Client: A lone histidine sits among the helical residues of this site on a SigE family RNA polymerase sigma factor from Actinomycetes. How does the 72-residue minibinder meet that surface?

The target is: MDEQRAVRLRDSNEQLRAERIDVLFRRHYRGLLRLAVVMVGDREAAEDAVQEAFVSLHRNWRTLRDANAAEAYLRSAVLNRGRSWVRRQATQRAKRPLLLVQGARPPGPEDSTLVQEEVGSLVAAMRRLPRRQREVLACRYVLELSVSETAELLDITEGSVKTHTHRGLQALQQRIEVNR

The starting binder is: MKKKTKNEIELEKAFKELQEMLDANPGLSFNERIDIIDDFLEEVKAKRDKYTLEDRERAYELAMMTIIRLLR

Predicted complex (target, then binder):
């Protein structure tokens, strides 16, 4: 009797957890996928990184204190998985041109064709930046995080966020001028 | 065809005025222009009681278009 009731309670708690994670998925998937694409430059690898971040969230749900912690966890998990993937890519750099296979357009729903194309081109250009500049720009303009939120996520100072923002955008400006 | 909210109209007007101010001040450096845009985004993000999530997303979209214009 007590075991059957305990099984029902565990099933109810699992259902509630699944519903809350599904809400987070619908709310954050697009932004996290865009971040992952900026990080890895391969659509399938980006999708895998985001999926794995949600799997990790599910496993670690009990360690999180609120919804803001879950959002921060997902952002950090995607960043860490993207960094790890890029490191493995650098180790194998002469063997597979994964970036050439994708030539990828940024993923996401089409809200406005002209605006989405220009933002998508900017996101694609960000992939060629040094890692820290790319990460800061993605946090600021793809995830739409404040300077302070970006500093917390990346474990750097707000001054460093501003410096990397300036340098990243200047580097993009130079690349756009050359490619005109 | 969706009707623009009061906040959308205000944000669009604010970014138009921001662009006009940047254009009127050719002595501003690239970094100073970026800081001005970012300061406005920080203000929008800080006013959570006034701006919905959708409003903040629109502000970032307008800021990105302004930044793209600076990059050209």
């Amino acid at each position: 009797m007590d075991e059957q009731r305990a099984v029902r309670l565990r099933d109810s708690n699992e259902q509630l957890r699944a519903e809350r994670i599904d809400v987070l998925f619908r709310r954050h998937y697009r932004g996290l996928l865009r971040l992952a694409v900026v990080m890895v430059g391969d659509r399938e690898a980006a999708e895998d990184a985001v999926q794995e971040a949600f799997v990790s969230l599910h496993r670690n749900w009990r360690t999180l204190r609120d919804a803001n912690a879950a959002e921060a966890y997902l952002r950090s998990a995607v960043l860490n998985r993207g960094r790890s993937w890029v490191r493995r890519q650098a180790t194998q750099r002469a063997k597979r041109p994964l970036l050439l296979v994708q030539g990828a357009r940024p993923p996401g729903p089409e809200d406005s064709t002209l605006v989405q194309e220009e933002v998508g081109s900017l996101v694609a250009a960000m992939r060629r930046l040094p890692r820290r500049q790319r990460e800061v720009l993605a946090c600021r303009y793809v995830l739409e995080l404040s300077v302070s939120e970006t500093a917390e996520l990346l474990d750097i100072t707000e001054g460093s966020v501003k410096t990397h923002t300036h340098r990243g955008l200047q580097a993009l400006q130079q690349r756009i001028e050359v490619n005109r | 065809m969706k009707k623009k909210t009061k906040n959308e109209i205000e944000l669009e007007k604010a970014f138009k005025e921001l662009q006009e101010m940047l254009d009127a001040n050719p002595g501003l450096s690239f970094n100073e222009r970026i800081d001005i845009i970012d300061d406005f985004l920080e203000e929008v993000k800080a006013k959570r009681d006034k701006y919905t999530l959708e409003d903040r997303e629109r502000a970032y979209e307008l800021a990105m278009m302004t930044i793209i214009r600076l990059l050209r």

Consultant: All structures and binding effects here are computed, not measured. The binder's second helix sets Asn31, Ile34 and Asp35 around that histidine, target His166, while its Asp38 and Glu42 form salt bridges with target Arg140. The third helix lays mostly hydrophobic side chains against target Val115, Val119, Leu122, Tyr141 and Leu169. This design is our initial baseline.

Client: What does N31T, in the binder's second helix, do?

Consultant: It ranks far lower. Binder Asn31 rests against target His166 and hydrogen-bonds to Gln170. Threonine is shorter and may not reach that partner, but the variant has no reliably modelled placement, so this is an inference.

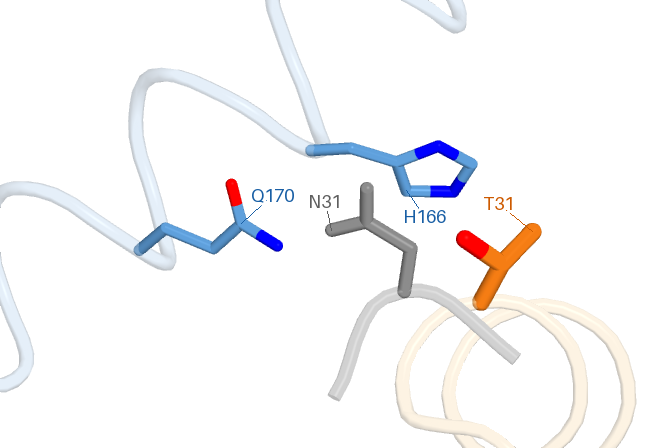
N31T beside target His166 and Gln170, with the old side chain gray, the new one orange and target residues blue. These views use one predicted model apiece and draw its polar contacts as dashes; the text goes by what most predictions agree on, which may be fewer bonds.

Client: And K45W, farther along that helix?

Consultant: Predicted binding is improved, and this variant becomes the baseline. Lysine hydrogen-bonds to the backbone of target Glu144, touches Ser146 and forms a salt bridge with Glu149. Tryptophan simply lies against Ser146 and Glu149. Meanwhile, binder Tyr60 trades its hydrogen bond to the Glu144 backbone for one to target Arg140, so the benefit may be indirect.

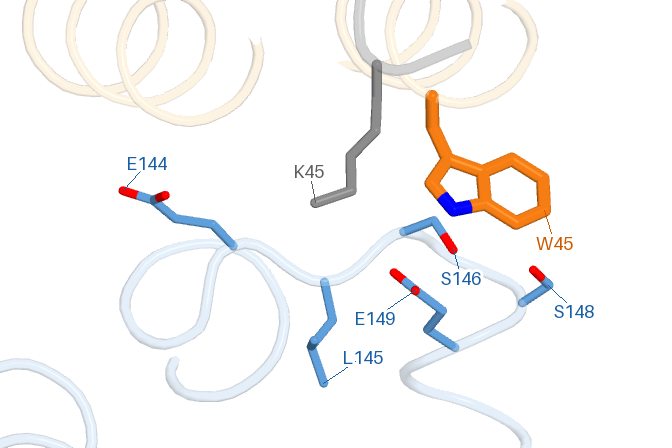
K45W with target Glu144, Ser146 and Glu149.

Client: How does I68H fare in the third helix?

Consultant: The modelled interface deteriorates sharply. Binder Ile68 leans on target Glu118, whereas histidine finds no lasting partner. Glutamate has a hydrocarbon stem, which probably suits an aliphatic neighbor better than a polar ring.

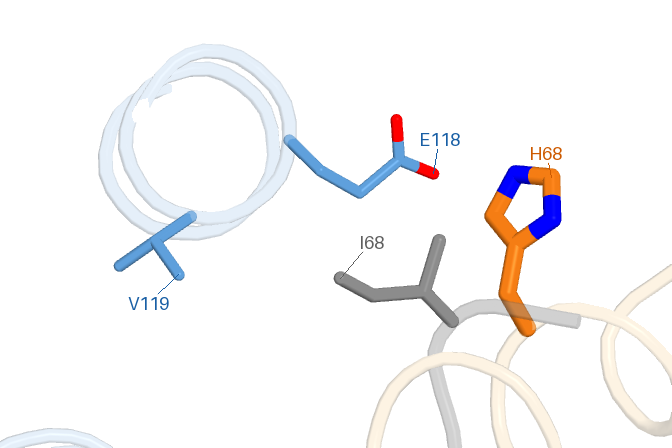
I68H with target Glu118 and Val119.

Client: What about removing a charge with E42Q?

Consultant: That is predicted to diminish binding greatly. Binder Glu42 pairs with target Arg140, fits against Ser146 and Val147, and hydrogen-bonds to the Val147 backbone. Glutamine only grazes Val147, and binder Tyr60 loses its hydrogen bonds to target Arg140 and the Leu145 backbone. Since size hardly differs, the charge seems to be what matters.

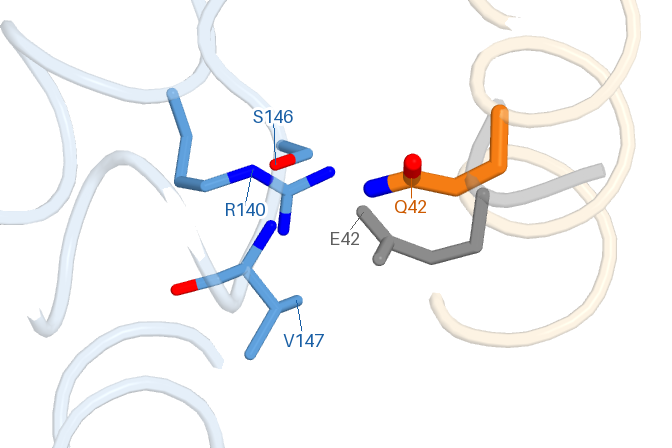
E42Q with target Arg140, Ser146 and Val147.

Client: And adding a charge with I34E?

Consultant: It ranks far below the baseline. Binder Ile34 nestles against target His166 and Leu169. No dependable arrangement emerges for the variant, but burying a carboxylate beside leucine would plausibly cost it favorable interactions with water.

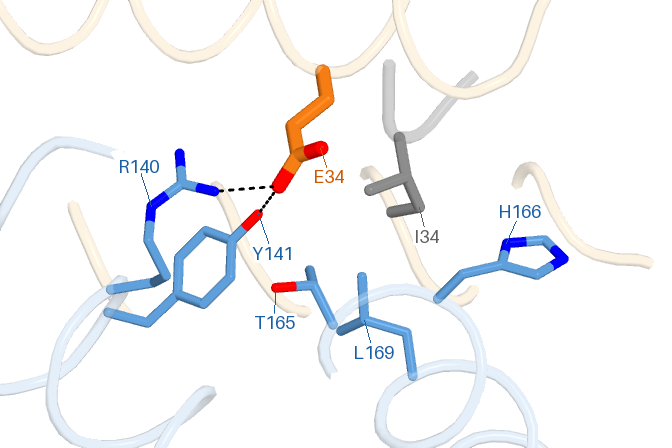
I34E with target Tyr141, Thr165, His166 and Leu169.

Client: What happens with E61W, on the third helix?

Consultant: The variant is predicted to bind much more weakly. Binder Glu61 touches target Val115, and tryptophan reaches Val119 too. However, binder Ile68 loses contact with target Glu118, and binder Leu71 with target Leu172. The bulky ring may gain its contact at the expense of the rest of the helix.

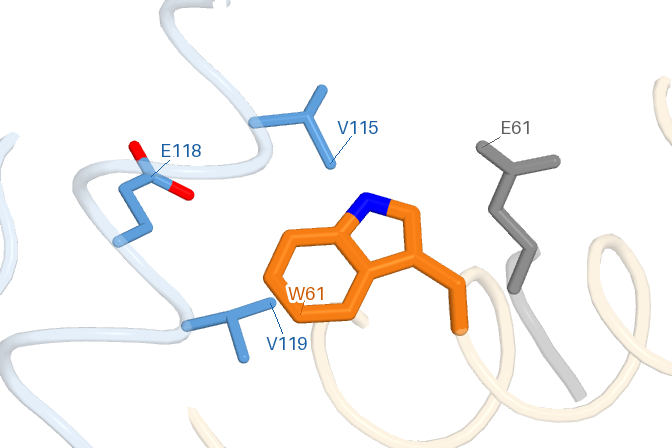
E61W with target Val115, Glu118 and Val119.

Client: How about E57S, a turn earlier?

Consultant: Predicted binding is essentially unchanged, so the baseline stays. Binder Glu57 forms a salt bridge with target Arg27 but sits near the like charge of target Glu144. Serine instead hydrogen-bonds to Glu144, and binder Tyr60 gains contact with target Tyr141. The gains and losses may cancel.

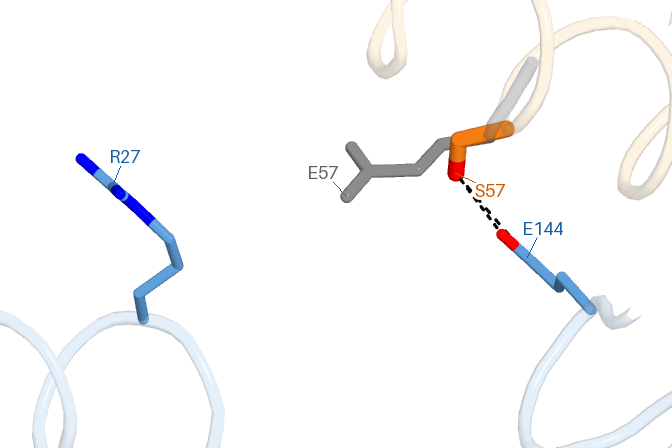
E57S with target Arg27 and Glu144.

Client: What if W45A takes away the tryptophan ring?

Consultant: It ranks about level, and tryptophan is kept. Alanine merely brushes target Ser146, where the ring covers both Ser146 and Glu149. This suggests that the earlier gain owes more to removing lysine than to the ring's own contacts.

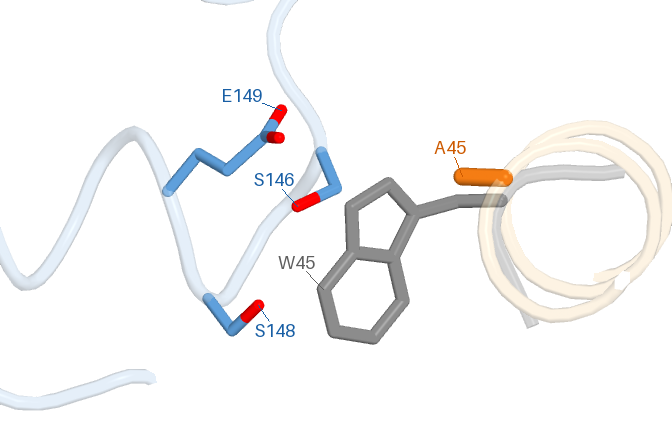
W45A with target Ser146, Ser148 and Glu149.

Client: Back on the second helix, what does D35H do?

Consultant: Predicted binding is greatly reduced. Binder Asp35 hydrogen-bonds to target His166, which the new histidine scarcely reaches, and binder Tyr60 loses its bond to target Arg140. A compact carboxylate seems a better hydrogen-bond partner for that ring.

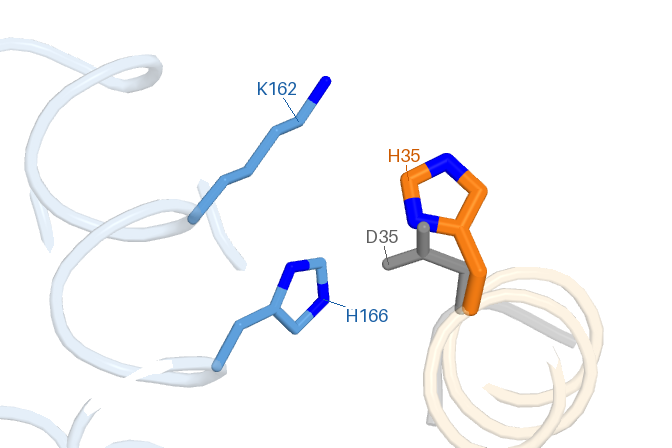
D35H with target Lys162 and His166.

Client: And L71A, near the binder's C-terminus?

Consultant: This variant ranks much lower. Binder Leu71 sits against target Leu172 and Gln173. Alanine's methyl group probably cannot fill that space, though the modelled complex is too uncertain to show its contacts.

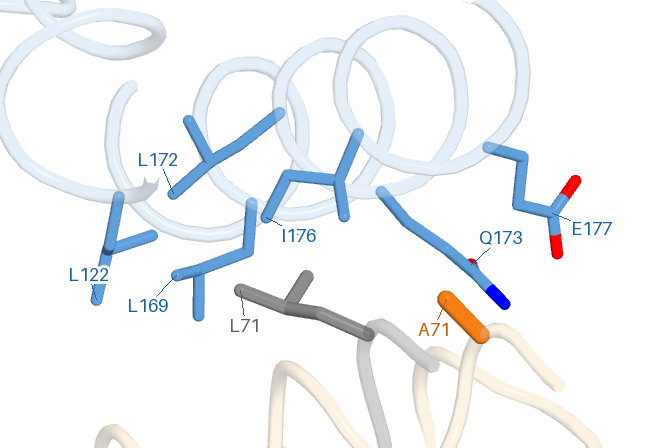
L71A with target Leu169, Leu172, Gln173 and Ile176.

Client: What comes of E54A, early in the third helix?

Consultant: The ranking hardly moves, and the change is not carried forward. Neither glutamate nor alanine holds a persistent contact with the target. Binder Glu57 is no longer close to the like charge of target Glu144, without evident benefit.

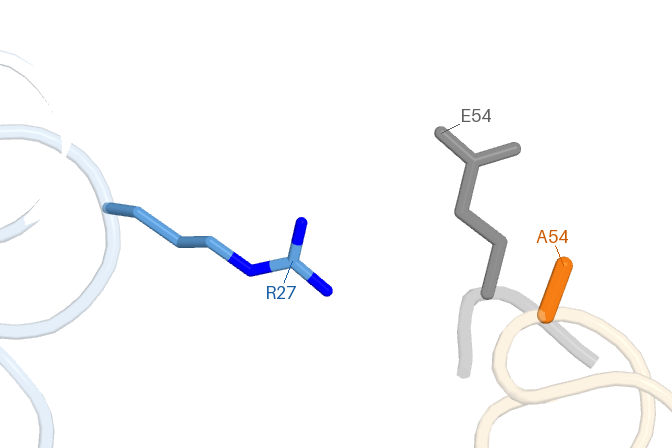
E54A with target Arg27.

Client: How does I68D compare with the baseline?

Consultant: It is predicted to bind far more weakly. Aspartate gives up isoleucine's contact with target Glu118, which may also repel it, and binder Tyr60 loses its bond to target Arg140. Together with the histidine result, this points to a preference for a nonpolar side chain here.

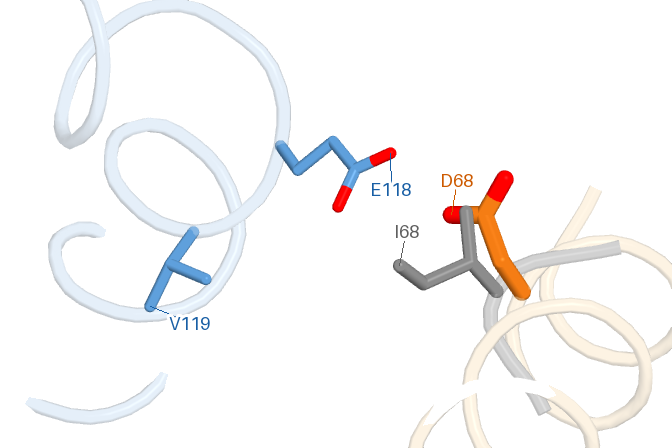
I68D with target Glu118 and Val119.

Client: What about E61L?

Consultant: The modelled interface deteriorates badly. Leucine loses glutamate's contact with target Val115 and settles nowhere else on the target. Both hydrophobic replacements fare poorly, so tryptophan's bulk cannot be the whole story. The contacts do not fully explain why glutamate is preferred.

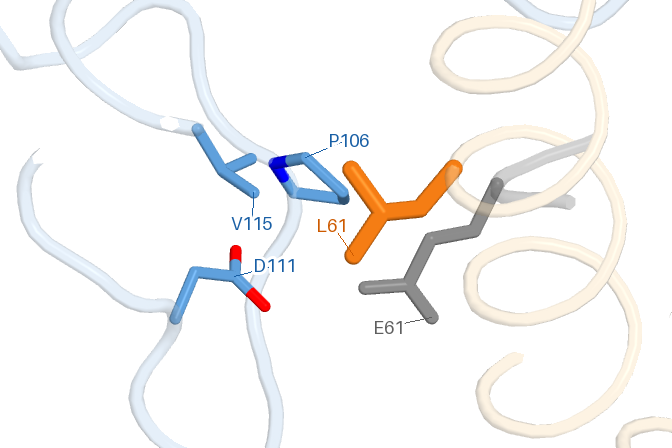
E61L with target Pro106, Asp111 and Val115.

Client: And M65E, one turn along?

Consultant: It ranks lower. Binder Met65 lies against target Val115, while glutamate only skims it. A flexible nonpolar chain is probably the better match for valine's methyl groups.

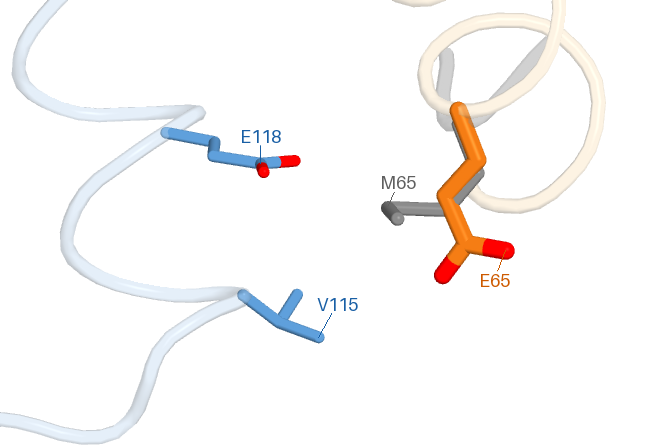
M65E with target Val115 and Glu118.

Client: What does reversing a charge with D35R do?

Consultant: It is predicted to diminish binding severely. The aspartate that bonds to target His166 is gone, and the binder cannot be placed with confidence. Arginine is a long hydrogen-bond donor, so this result, like D35H, suggests that the position needs a short acceptor.

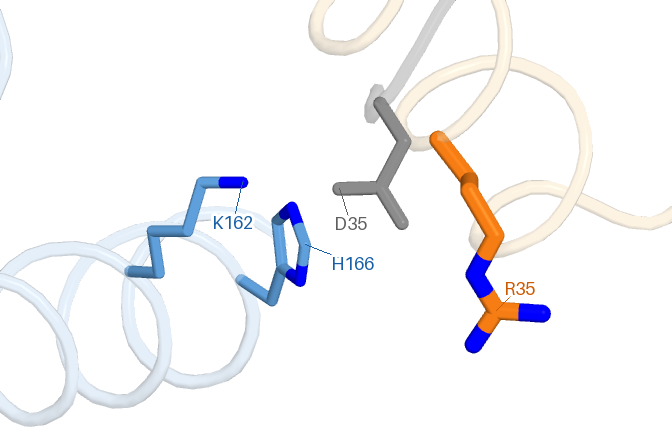
D35R with target Lys162 and His166.

Client: How does R56M, in the third helix, turn out?

Consultant: It is predicted to boost binding and joins K45W in the baseline. Binder Arg56 bonds to the backbone of target Glu144 and pairs with Glu149, whereas methionine only brushes target Arg27 and Glu144. Its neighbors rearrange, however. Binder Trp45 moves from target Ser146 and Glu149 onto Glu144, and binder Glu42 stops resting against target Val147. Binder Arg48 gains a backbone hydrogen bond to target Arg27, although it nears the like charge of Arg75. The gain probably comes from this resettling more than from methionine's own contacts.

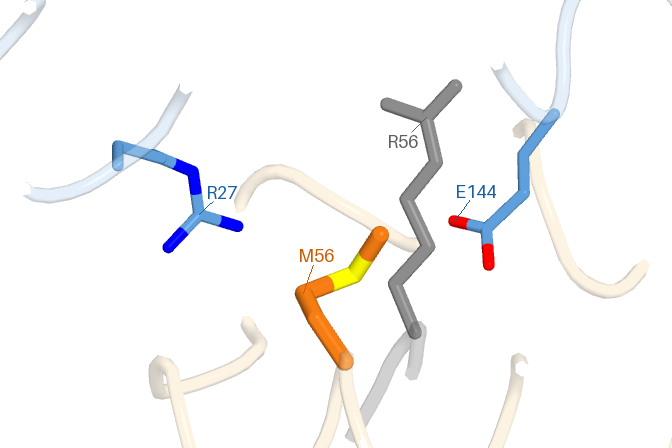
R56M with target Arg27 and Glu144, the old binder laid onto the new pose.

Client: What does N31T do on this baseline?

Consultant: Predicted binding is again much reduced. Threonine still touches target His166 but lacks asparagine's hydrogen bond to Gln170, supporting the idea that reach matters. Binder Trp45 also returns to target Ser146 and Glu149, and binder Arg48 loses its bond to target Arg27.

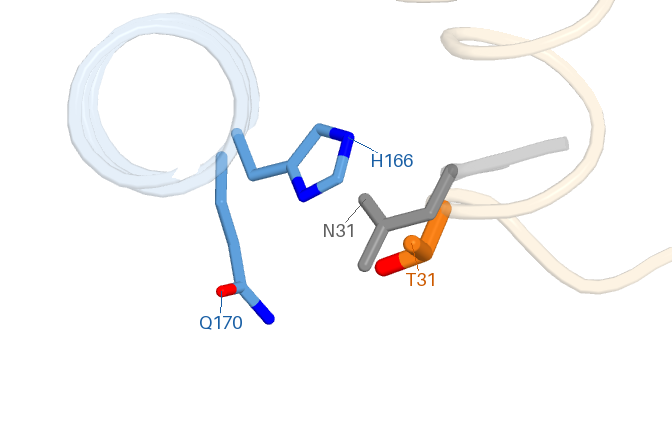
N31T with target His166 and Gln170.

Client: And restoring lysine with W45K?

Consultant: That ranks far lower. Lysine recovers its original contacts with target Glu144, Ser146 and Glu149, but binder Arg48 loses its hydrogen bonds to target Arg27 and the Glu144 backbone. Lysine may compete with other binder residues for this loop, which would also fit alanine being tolerated earlier.

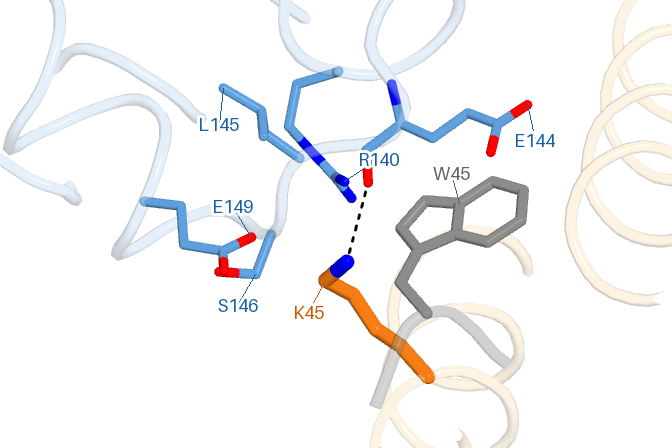
W45K with target Arg140, Glu144, Ser146 and Glu149.

Client: Which design is best overall?

Consultant: The one carrying K45W and R56M, which ranks far higher than the start and has a confidently modelled interface.

Its sequence is: MKKKTKNEIELEKAFKELQEMLDANPGLSFNERIDIIDDFLEEVWAKRDKYTLEDMERAYELAMMTIIRLLR

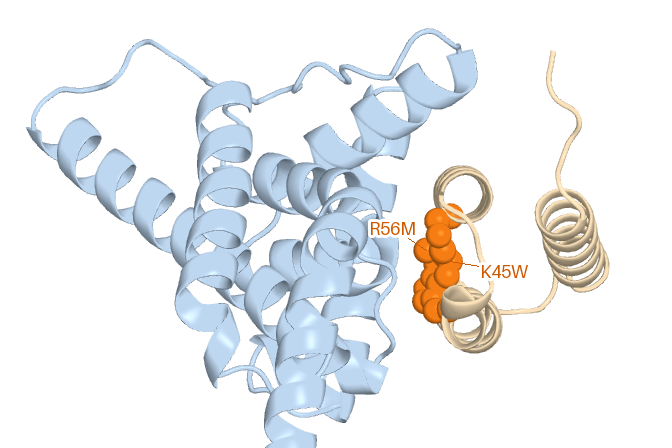
The final complex, with the target pale blue, the binder pale orange and the K45W and R56M side chains as orange spheres.

Client: So what does this target want from a binder?

Consultant: On the binder's second helix, the predictions favor closely matched polar groups: an amide at Asn31 for target Gln170, a short acid at Asp35 for target His166, and a negative charge at Glu42 for target Arg140. They favor nonpolar side chains at binder Ile34, Met65, Ile68 and Leu71, facing target Leu169, Val115, Glu118 and Leu172 respectively. Binder Phe30, Asp38, Tyr60, Met64 and Ile67 also line the interface, though no variant tests them.

Near the target's Glu144 loop, the predictions favor uncharged residues at binder positions 45 and 56, even at the cost of salt bridges. Binder positions 54 and 57 tolerate the small replacements tried, but only before R56M are these tested, and Glu57 pairs with target Arg30 and Arg34 in the final model.

The predictions argue against putting polar groups into the nonpolar positions, shrinking binder Leu71, disturbing the partners of target His166 and Arg140, or making binder Glu61 hydrophobic. An added contact is expected to help only if the rest of the interface stays well seated.